Client: The target is the FeoA-like domain of a ferrous iron transporter from Flammeovirga: MISLDTLPIGVVGIISEFSDKVVGSRLIELGLYPGKRIQVVRKAPFNGGLYIKSDKNAFAIGLTEAKSVFTTTD
The starting antibody, heavy chain then light chain: VH: EVQLVESGGGLVQPDGSLRLSCAVSGYTNVSTLTINWIRQAPGKGLEWVASVLPKGFKYYNPSVKGRITISRDDSKNTFYLQMNSLRAEDTAVYYCARTNVSSGAGEFDVWGQGTLVTVSS VL: DIQLTQSPSSLSASVGDRVTITCRASQSLILFSINDLNWYQQKPGKAPKLLIYAASSLQSGVPSRFSGSGSGTDFTLTISSLQPEDFATYYCQQSRDLPYTFGQGTKVEIK

Computed backbone of the complex, before any changes:
């Protein structure tokens, strides 16, 4: 299980849990809930955050918030 | 126009149980809604009690942990607050309120009128 | 828990006055580059009504005499010219961390 900020670009992760419950609640409301597939498309330099994709939707997420999102991979 | 209507309040004895309902109208699909319960003791401020999110994810104020269960029935456009082991400090007006999920600030943008719960001492 | 402290707890003002209410959080309310601080108005016997969300965004249908400002831990609600219908209790509220919390309220009364 690895945090979203460490998921390599192009690797599909499955959301497993959130260590920050409010980050989790906001992502769940956007359709990013445990069991959902997620992929990092780009990483901004200098701790600028992540551009992520799930299904038809794309989002920007801060690096600090991404550290609270945990994923599994095959 | 989205509307929330609470019901199920009333007088209950200590250690009793009560189920509150929040009926949603003006919406074709409530499955994307996040509903909160907020209470206000007479003459006091506001206290967040619980939230239920899409897919049935739930959060509770520690002050009510173990005694209160929030739930949803999307087929009936209705959300519930089950309260058990009621105490005098649970006496309050109970509001249901919708989180506006599009803003990113977690604000409660639509409120019901409230339902009064009185726990006799 | 994040505590929100409002100042003042009550005030008396006349119609036409500029009213300023402050809310201080025990820790920063920034999440996803947004201030998770909201303001509500409540009249006796009525449900709260959202005025301002995300510190400074005016809710639809709320008169422009209401404004919000601040960031991080220090926030202000301003009523530029108080109207008779503005005599109410005002609450700030945070959604940054669980449990969600409200300020203790500020009662605005007619002088």
């Amino acid at each position: 299980m690895i945090s979203l900020d460490t998921l390599p670009i192009g690797v599909v992760g499955i959301i497993s849990e959130f260590s920050d419950k409010v980050v989790g609640s906001r992502l769940i409301e956007l359709g990013l809930y445990p069991g959902k597939r997620i992929q990092v498309v780009r990483k901004a330099p200098f701790n600028g955050g992540l551009y992520i994709k799930s299904d038809k939707n794309a989002f920007a997420i801060g690096l600090t918030e991404a550290k609270s999102v945990f994923t599994t991979t095959d | 126009e989205v509307q929330l209507v609470e019901s199920g309040g009333g007088l209950v004895q200590p250690d009793g149980s009560l189920r509150l309902s929040c009926a949603v109208s003006g919406y074709t699909n409530v499955s994307t809604l996040t509903i909160n319960w907020i209470r206000q003791a007479p003459g006091k401020g506001l206290e967040w009690v619980a939230s239920v999110l899409p897919k049935g994810f739930k959060y509770y104020n520690p002050s009510v942990k173990g005694r209160i269960t929030i739930s949803r029935d999307d087929s009936k456009n209705t959300f519930y607050l089950q309260m058990n082991s009621l105490r005098a400090e649970d006496t309050a007006v109970y509001y249901c309120a919708r989180t506006n999920v599009s803003s990113g600030a977690g604000e409660f943008d639509v409120w019901g009128q409230g339902t009064l719960v009185t726990v006799s001492s | 828990d994040i505590q929100l402290t409002q100042s003042p707890s009550s005030l008396s003002a006349s119609v036409g006055d500029r009213v300023t209410i402050t809310c201080r959080a025990s820790q920063s309310l920034i999440l996803f580059s947004i201030n998770d601080l909201n303001w509500y108005q409540q009249k006796p016997g009525k449900a709260p009504k959202l005025l301002i969300y995300a510190a400074s965004s005016l809710q639809s249908g709320v008169p422009s005499r209401f404004s919000g400002s601040g960031s991080g831990t220090d926030f202000t609600l301003t009523i530029s010219s108080l109207q008779p219908e503005d005599f109410a209790t005002y609450y700030c509220q945070q959604s940054r961390d669980l449990p969600y919390t409200f300020g203790q309220g500020t009662k605005v009364e007619i002088k």
Where on the target does it sit?

Consultant: On a mostly helical patch, target K21 to S25 with R26, I28, E29 and E65, edged by loop residues D20, Y33 and P34. The heavy chain covers one side: T34 in CDR-H1 hydrogen-bonds to target E29, and L53, K55, F57 and Y59 in CDR-H2 pack across S25, I28, Y33, P34 and K21. The light chain covers the other: L31 and F32 in CDR-L1 lie against V22, V23 and E65, D36 pairs with R26, and R96 in CDR-L3 pairs with D20. Residues are numbered straight along each chain. Structures and binding outcomes here are all computed, not measured, so experiments could disagree.

Client: The first step is light F32M, in CDR-L1. How does that variant bind compared with the template, which for now is the starting design?

Consultant: It is predicted to bind far more weakly, so the template stays as it is. In the template, light F32 packs on target V23, R26, I61 and E65, and its backbone hydrogen-bonds to E65. With methionine the model gives no dependable placement, so the new contacts can't be read. A likely reason is that a flexible, non-aromatic chain is a poor substitute for the flat phenylalanine ring.

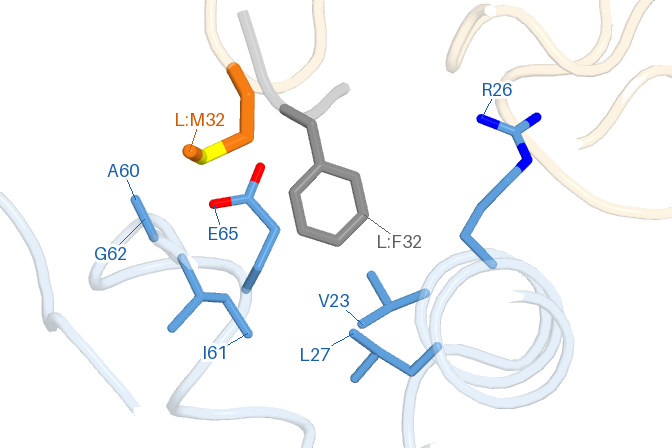
Light F32M laid onto the earlier design's pose, with the old side chain in gray, the new one in orange and target residues including V23, R26, I61 and E65 in blue. Throughout, dashed lines are the polar contacts of just the one model drawn; the text goes by what most predictions agree on, which may be fewer bonds.

Client: Next, heavy T34N/Y59N/G106D, one mutation in each heavy-chain CDR. Does the binder attach better than before?

Consultant: No, it is predicted to attach less well, and the template is kept. Heavy T34 hydrogen-bonds to target E29, Y59 packs on K21 and S25, and G106 only brushes R26. The variant's pose is too uncertain to show what replaces those contacts. Trading the tyrosine ring for a small polar asparagine probably costs packing, but the three mutations can't be separated.

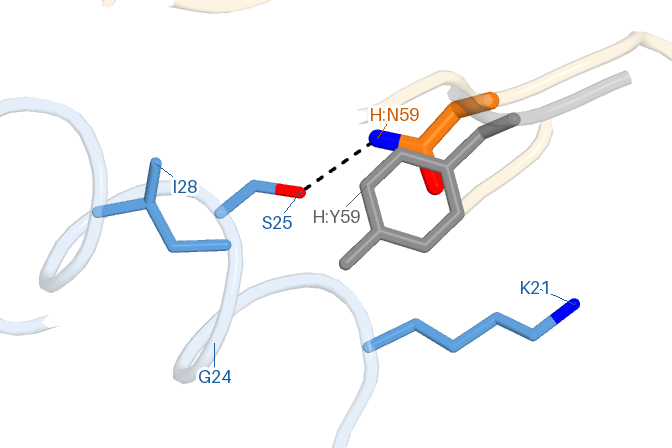
Heavy Y59N beside target K21, G24, S25 and I28.

Client: What happens to binding if we go with heavy Y59H plus light D97S/L98V in CDR-L3?

Consultant: It is predicted to improve, and this triple mutant becomes the template. Heavy H59 still packs on target K21 and now hydrogen-bonds to S25. Light V98 stays on K21, as leucine did. Light D97 had sat near target D20, acid beside acid; S97 only grazes V22. Removing that repulsion may well help, though the step doesn't isolate it. Heavy L53 loses its packing on E29, so not every contact moves in a favorable direction.

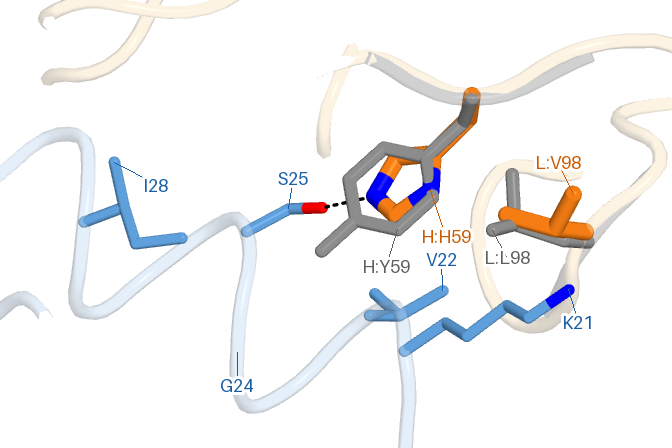
Heavy Y59H and light L98V beside target K21, V22, G24, S25 and I28.

Client: Explain what heavy H59Y with light S95T/V98F does. That puts the original tyrosine back in CDR-H2 and changes two CDR-L3 positions.

Consultant: It enhances predicted binding, and the template moves forward again. Heavy Y59 packs on target K21 and S25 once more. Light T95 keeps the backbone hydrogen bond to R26 that S95 made. Light F98 reaches further than valine, packing on K21, V22 and S25, and heavy L53 regains E29. The larger aromatic surface at light 98 is a plausible contributor, but the gain belongs to the set.

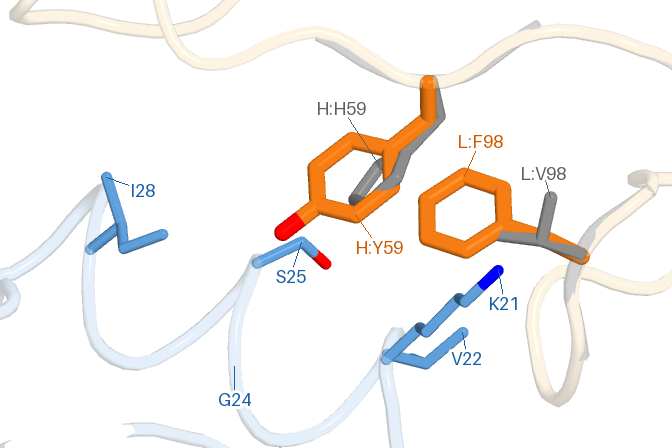
Heavy H59Y and light V98F beside target K21, V22, G24, S25 and I28.

Client: Should I prioritize light D36N, a single mutation in CDR-L1?

Consultant: Yes, prioritize it; binding is predicted to rise, and N36 joins the template. This one stands alone, so the gain is its own. Light D36 makes a salt bridge with target R26, while N36 makes a neutral hydrogen bond to the same residue. Light T95 also picks up a hydrogen bond to R26, which may offset the lost charge pairing. Beyond that, the contacts don't fully explain why the swap helps.

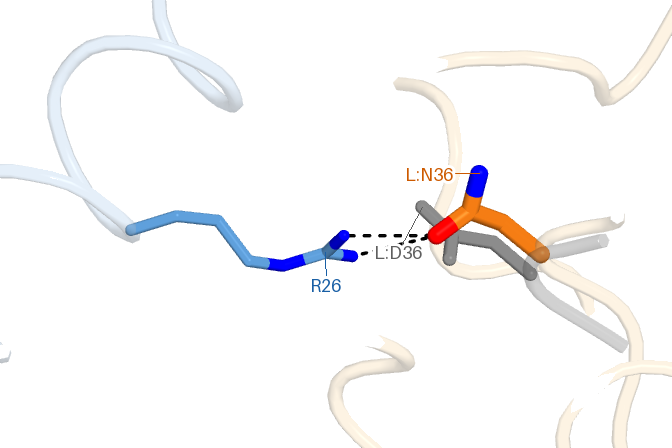
Light D36N beside target R26.

Client: Any binding penalty from heavy T34D in CDR-H1?

Consultant: Yes, a predicted penalty, so the template keeps threonine. Heavy T34 hydrogen-bonds to target E29. D34 still packs against E29 but brings a negative charge up to another one. With nothing else mutated, that repulsion is the likely reason.

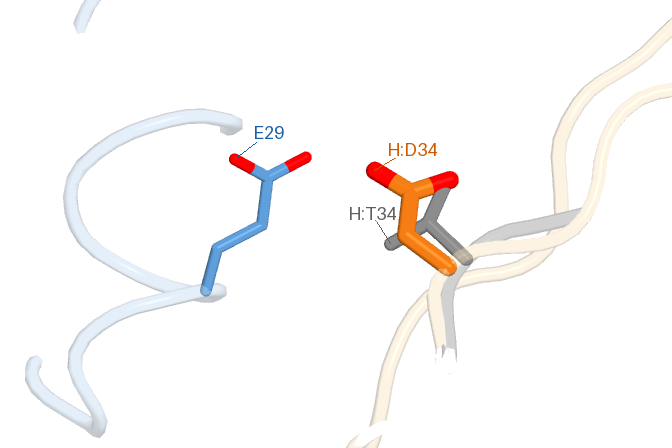
Heavy T34D beside target E29.

Client: How does heavy L53K with light N36G/S97A bind compared with the template?

Consultant: Far more weakly, by prediction, and the template is unchanged. Heavy K53 gains a salt bridge with target E29 and still packs on S25, but it gives up I28, and heavy F57 loses P34. Light G36 has no lasting contact where N36 hydrogen-bonded to R26. Light A97 only grazes V22, as S97 did. The new salt bridge evidently doesn't make up for the rest; the lost greasy contact and the lost hydrogen bond are both candidates, and the step can't rank them.

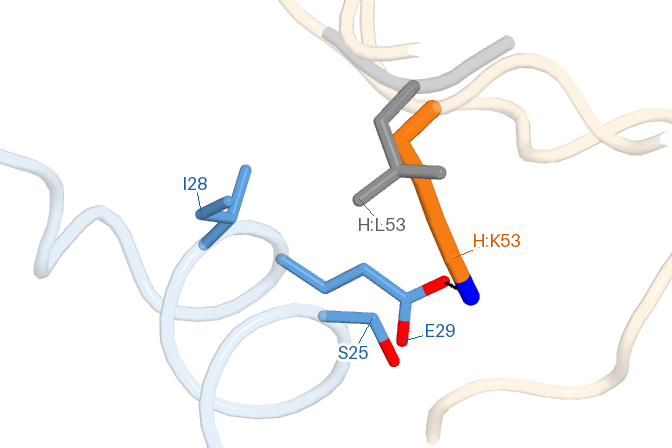
Heavy L53K beside target S25, I28 and E29.

Client: Does heavy F57Y in CDR-H2 make the binder attach better than before?

Consultant: No, about as before, by prediction, so the template keeps phenylalanine. Both F57 and Y57 pack on target I28, Y33 and P34. The aromatic ring is kept, and the added hydroxyl makes no new contact, which fits the flat result.

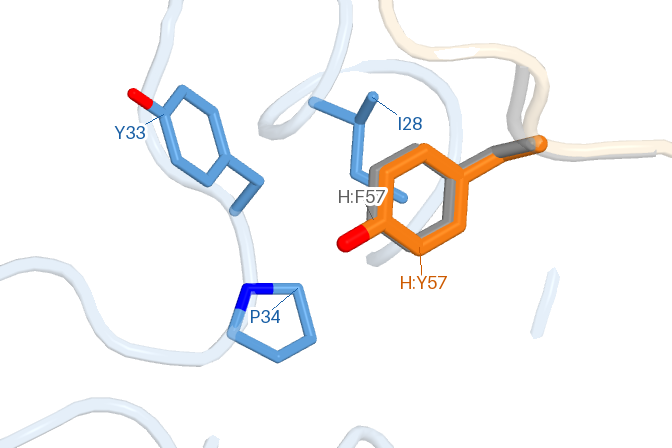
Heavy F57Y beside target I28, Y33 and P34.

Client: What happens with heavy V101I, in CDR-H3?

Consultant: Nothing much; predicted binding is roughly unchanged, and the template keeps valine. Either side chain packs on target E29. Isoleucine is slightly larger, but the extra bulk seems to find nothing new to touch.

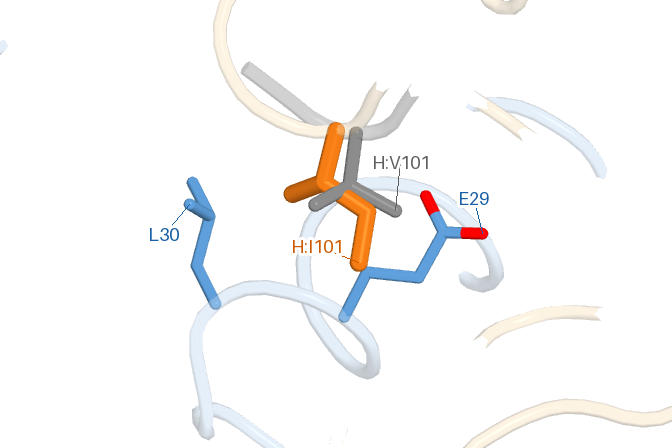
Heavy V101I beside target E29 and L30.

Client: Explain what heavy L53Y/Y59L with light F32Y does to binding.

Consultant: It impairs it badly, by prediction, and the template stands. Before the change, heavy L53 packs on target S25, I28 and E29, heavy Y59 on K21 and S25, and light F32 on V23, R26 and E65, with its backbone bonded to E65. The variant has no trustworthy pose, so its contacts are unknown. Light Y32 keeps the ring but adds a polar hydroxyl in a largely greasy spot, which may be unwelcome. Which mutation does the most harm can't be told.

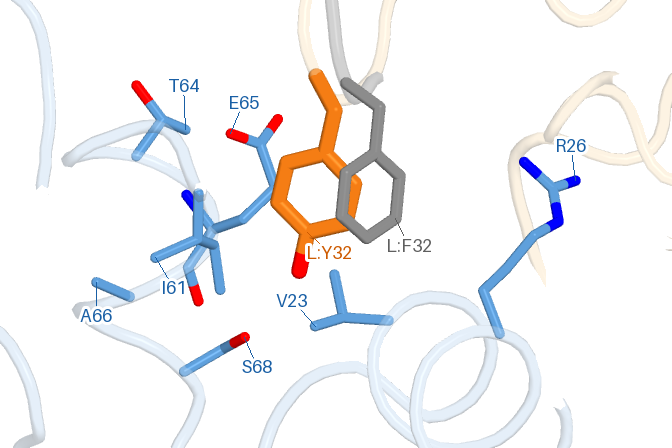
Light F32Y laid onto the earlier design's pose, beside target residues including V23, R26, I61 and E65.

Client: Should I prioritize heavy Y59W with light L31V/R96I?

Consultant: No, deprioritize it; binding is predicted to fall a long way, and the template stays. Heavy W59 holds target K21 and hydrogen-bonds to S25, and heavy T34 now packs on E29, so that side looks intact. On the light chain, V31 keeps E65 but loses V22 and V23, and I96 swaps a salt bridge with D20 for a glancing touch on V22. An uncharged side chain can't pair with D20, so that loss is a likely part of the drop, though not an isolated one.

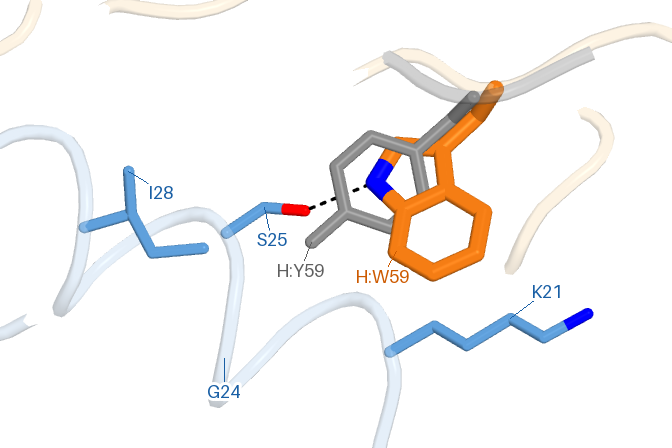
Heavy Y59W beside target K21, G24, S25 and I28.

Client: Any binding penalty from heavy F57M/G106Q with light F32I?

Consultant: Yes, a large one is predicted, and the template is retained. Heavy F57 packs on target I28, Y33 and P34, light F32 on V23, R26 and E65, and heavy G106 just skims R26. No reliable pose emerges for the variant. Two aromatic rings are lost at once, which probably matters, but the share owed to each mutation is unknown.

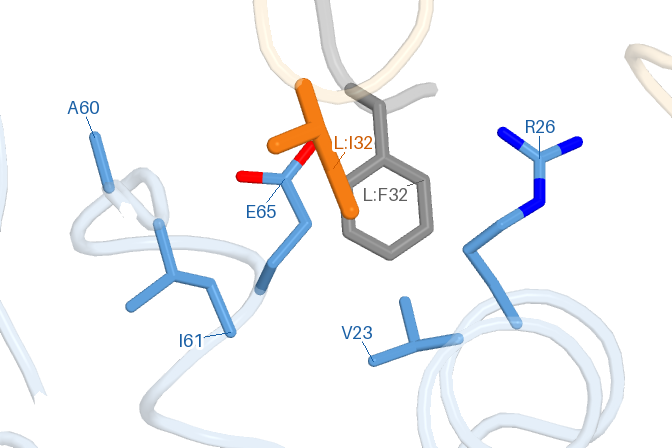
Light F32I beside target V23, R26, A60, I61 and E65.

Client: How does heavy Y59N/G104S/G106T bind compared with the template?

Consultant: Much more weakly, by prediction, so the template holds. On paper the polar contacts look good: N59 hydrogen-bonds to target K21 and S25, S104 keeps the backbone hydrogen bond to R26, and T106 gains one to R26. What disappears is the packing of the Y59 ring on K21 and S25. That may be the cost, but the listed contacts alone don't account for so large a drop.

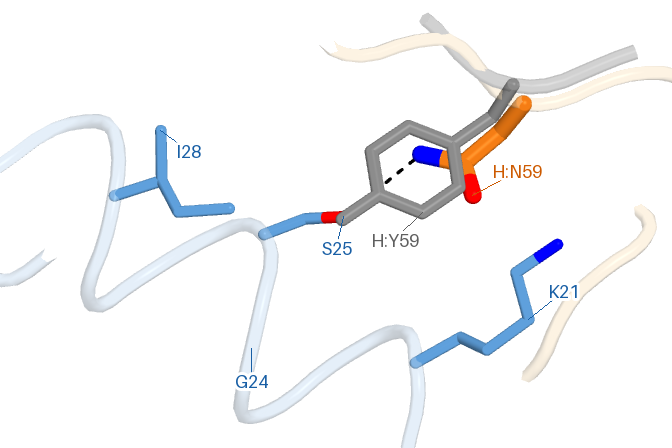
Heavy Y59N beside target K21, G24, S25 and I28.

Client: Does heavy F57E with light R96F/Y100Q attach better than before?

Consultant: No, far less well, by prediction, and the template remains. The binder also settles in a different pose. Heavy E57 packs on target K21 instead of I28, Y33 and P34. Light F96 loses the salt bridge with D20, and its backbone bonds to K36. Light Q100 hydrogen-bonds to Y33, where Y100 had lightly touched V22, S25 and R26. A charged glutamate is a poor match for the greasy spot F57 fills, a likely factor among several.

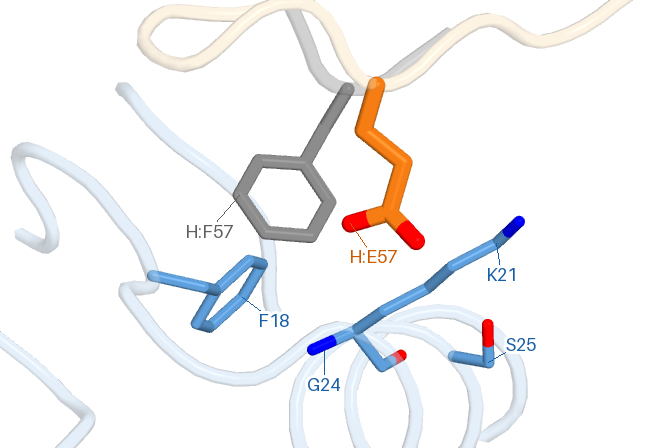
Heavy F57E beside target F18, K21, G24 and S25, with the old binder laid onto the new pose.

Client: What happens if we go with heavy F57L and light N36D/F98V?

Consultant: Binding gets far weaker, by prediction, and the template is kept. Heavy F57 packs on target I28, Y33 and P34, light N36 hydrogen-bonds to R26, and light F98 covers K21, V22 and S25. The variant's pose is too unsure to read. Both ring positions shrink to smaller aliphatic chains, so lost packing is a reasonable suspicion, shared with the return of D36.

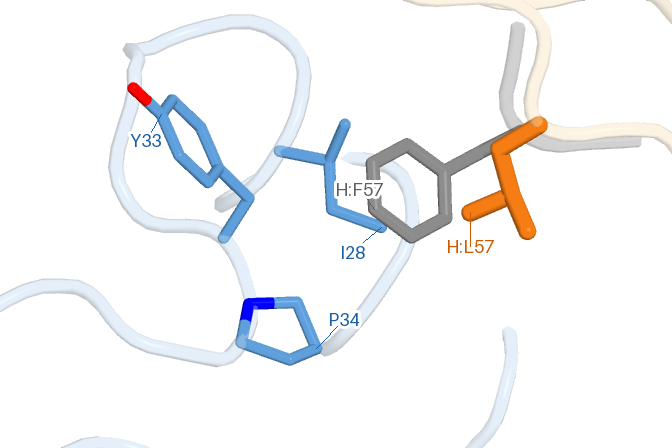
Heavy F57L laid onto the earlier design's pose, beside target I28, Y33 and P34.

Client: Which design comes out on top, then?

Consultant: The template set by light D36N. It is predicted to bind far better than the starting antibody. Its heavy chain matches the start, since Y59 went to histidine and back; the light chain carries D36N, S95T, D97S and L98F.
The final design, heavy chain then light chain: VH: EVQLVESGGGLVQPDGSLRLSCAVSGYTNVSTLTINWIRQAPGKGLEWVASVLPKGFKYYNPSVKGRITISRDDSKNTFYLQMNSLRAEDTAVYYCARTNVSSGAGEFDVWGQGTLVTVSS VL: DIQLTQSPSSLSASVGDRVTITCRASQSLILFSINNLNWYQQKPGKAPKLLIYAASSLQSGVPSRFSGSGSGTDFTLTISSLQPEDFATYYCQQTRSFPYTFGQGTKVEIK

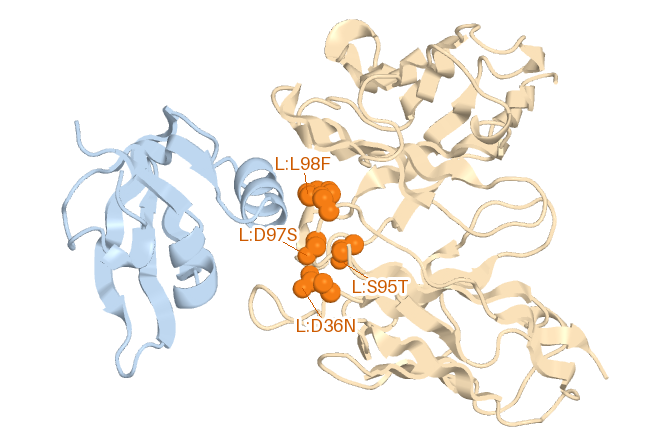
The whole final complex, target in pale blue and binder in pale orange, with the side chains that differ from the start as orange spheres.

Client: What does this target want from a binder?

Consultant: The predictions favor aromatic and greasy side chains over the helical patch, with a few well-placed polar partners around them. Light 32 is the most demanding position: methionine alone costs a great deal, and tyrosine and isoleucine appear only in failing sets, so keep phenylalanine. Heavy 57 wants an aromatic ring against target I28, Y33 and P34; tyrosine serves as well as phenylalanine, while methionine, leucine and glutamate all sit in sets that fall far.

At heavy 59, tyrosine is the safest choice over target K21 and S25. Histidine is tolerated in one improving set, whereas asparagine, leucine and tryptophan occur only in weaker ones. Light 98 seems to suit phenylalanine, though always with other changes alongside. Heavy 53 is best left as leucine, since lysine and tyrosine both come with large losses, again in company.

For the polar partners, light 36 favors asparagine facing target R26, and light 96 probably needs arginine's positive charge for D20. Heavy 34 should stay threonine: avoid an acid beside target E29. An acid at light 97, near D20, also looks unwise, though that is less certain. Heavy 101 accepts valine or isoleucine alike. Above all, a new hydrogen bond or salt bridge is not enough by itself: several variants gain one and are still predicted to bind far more weakly.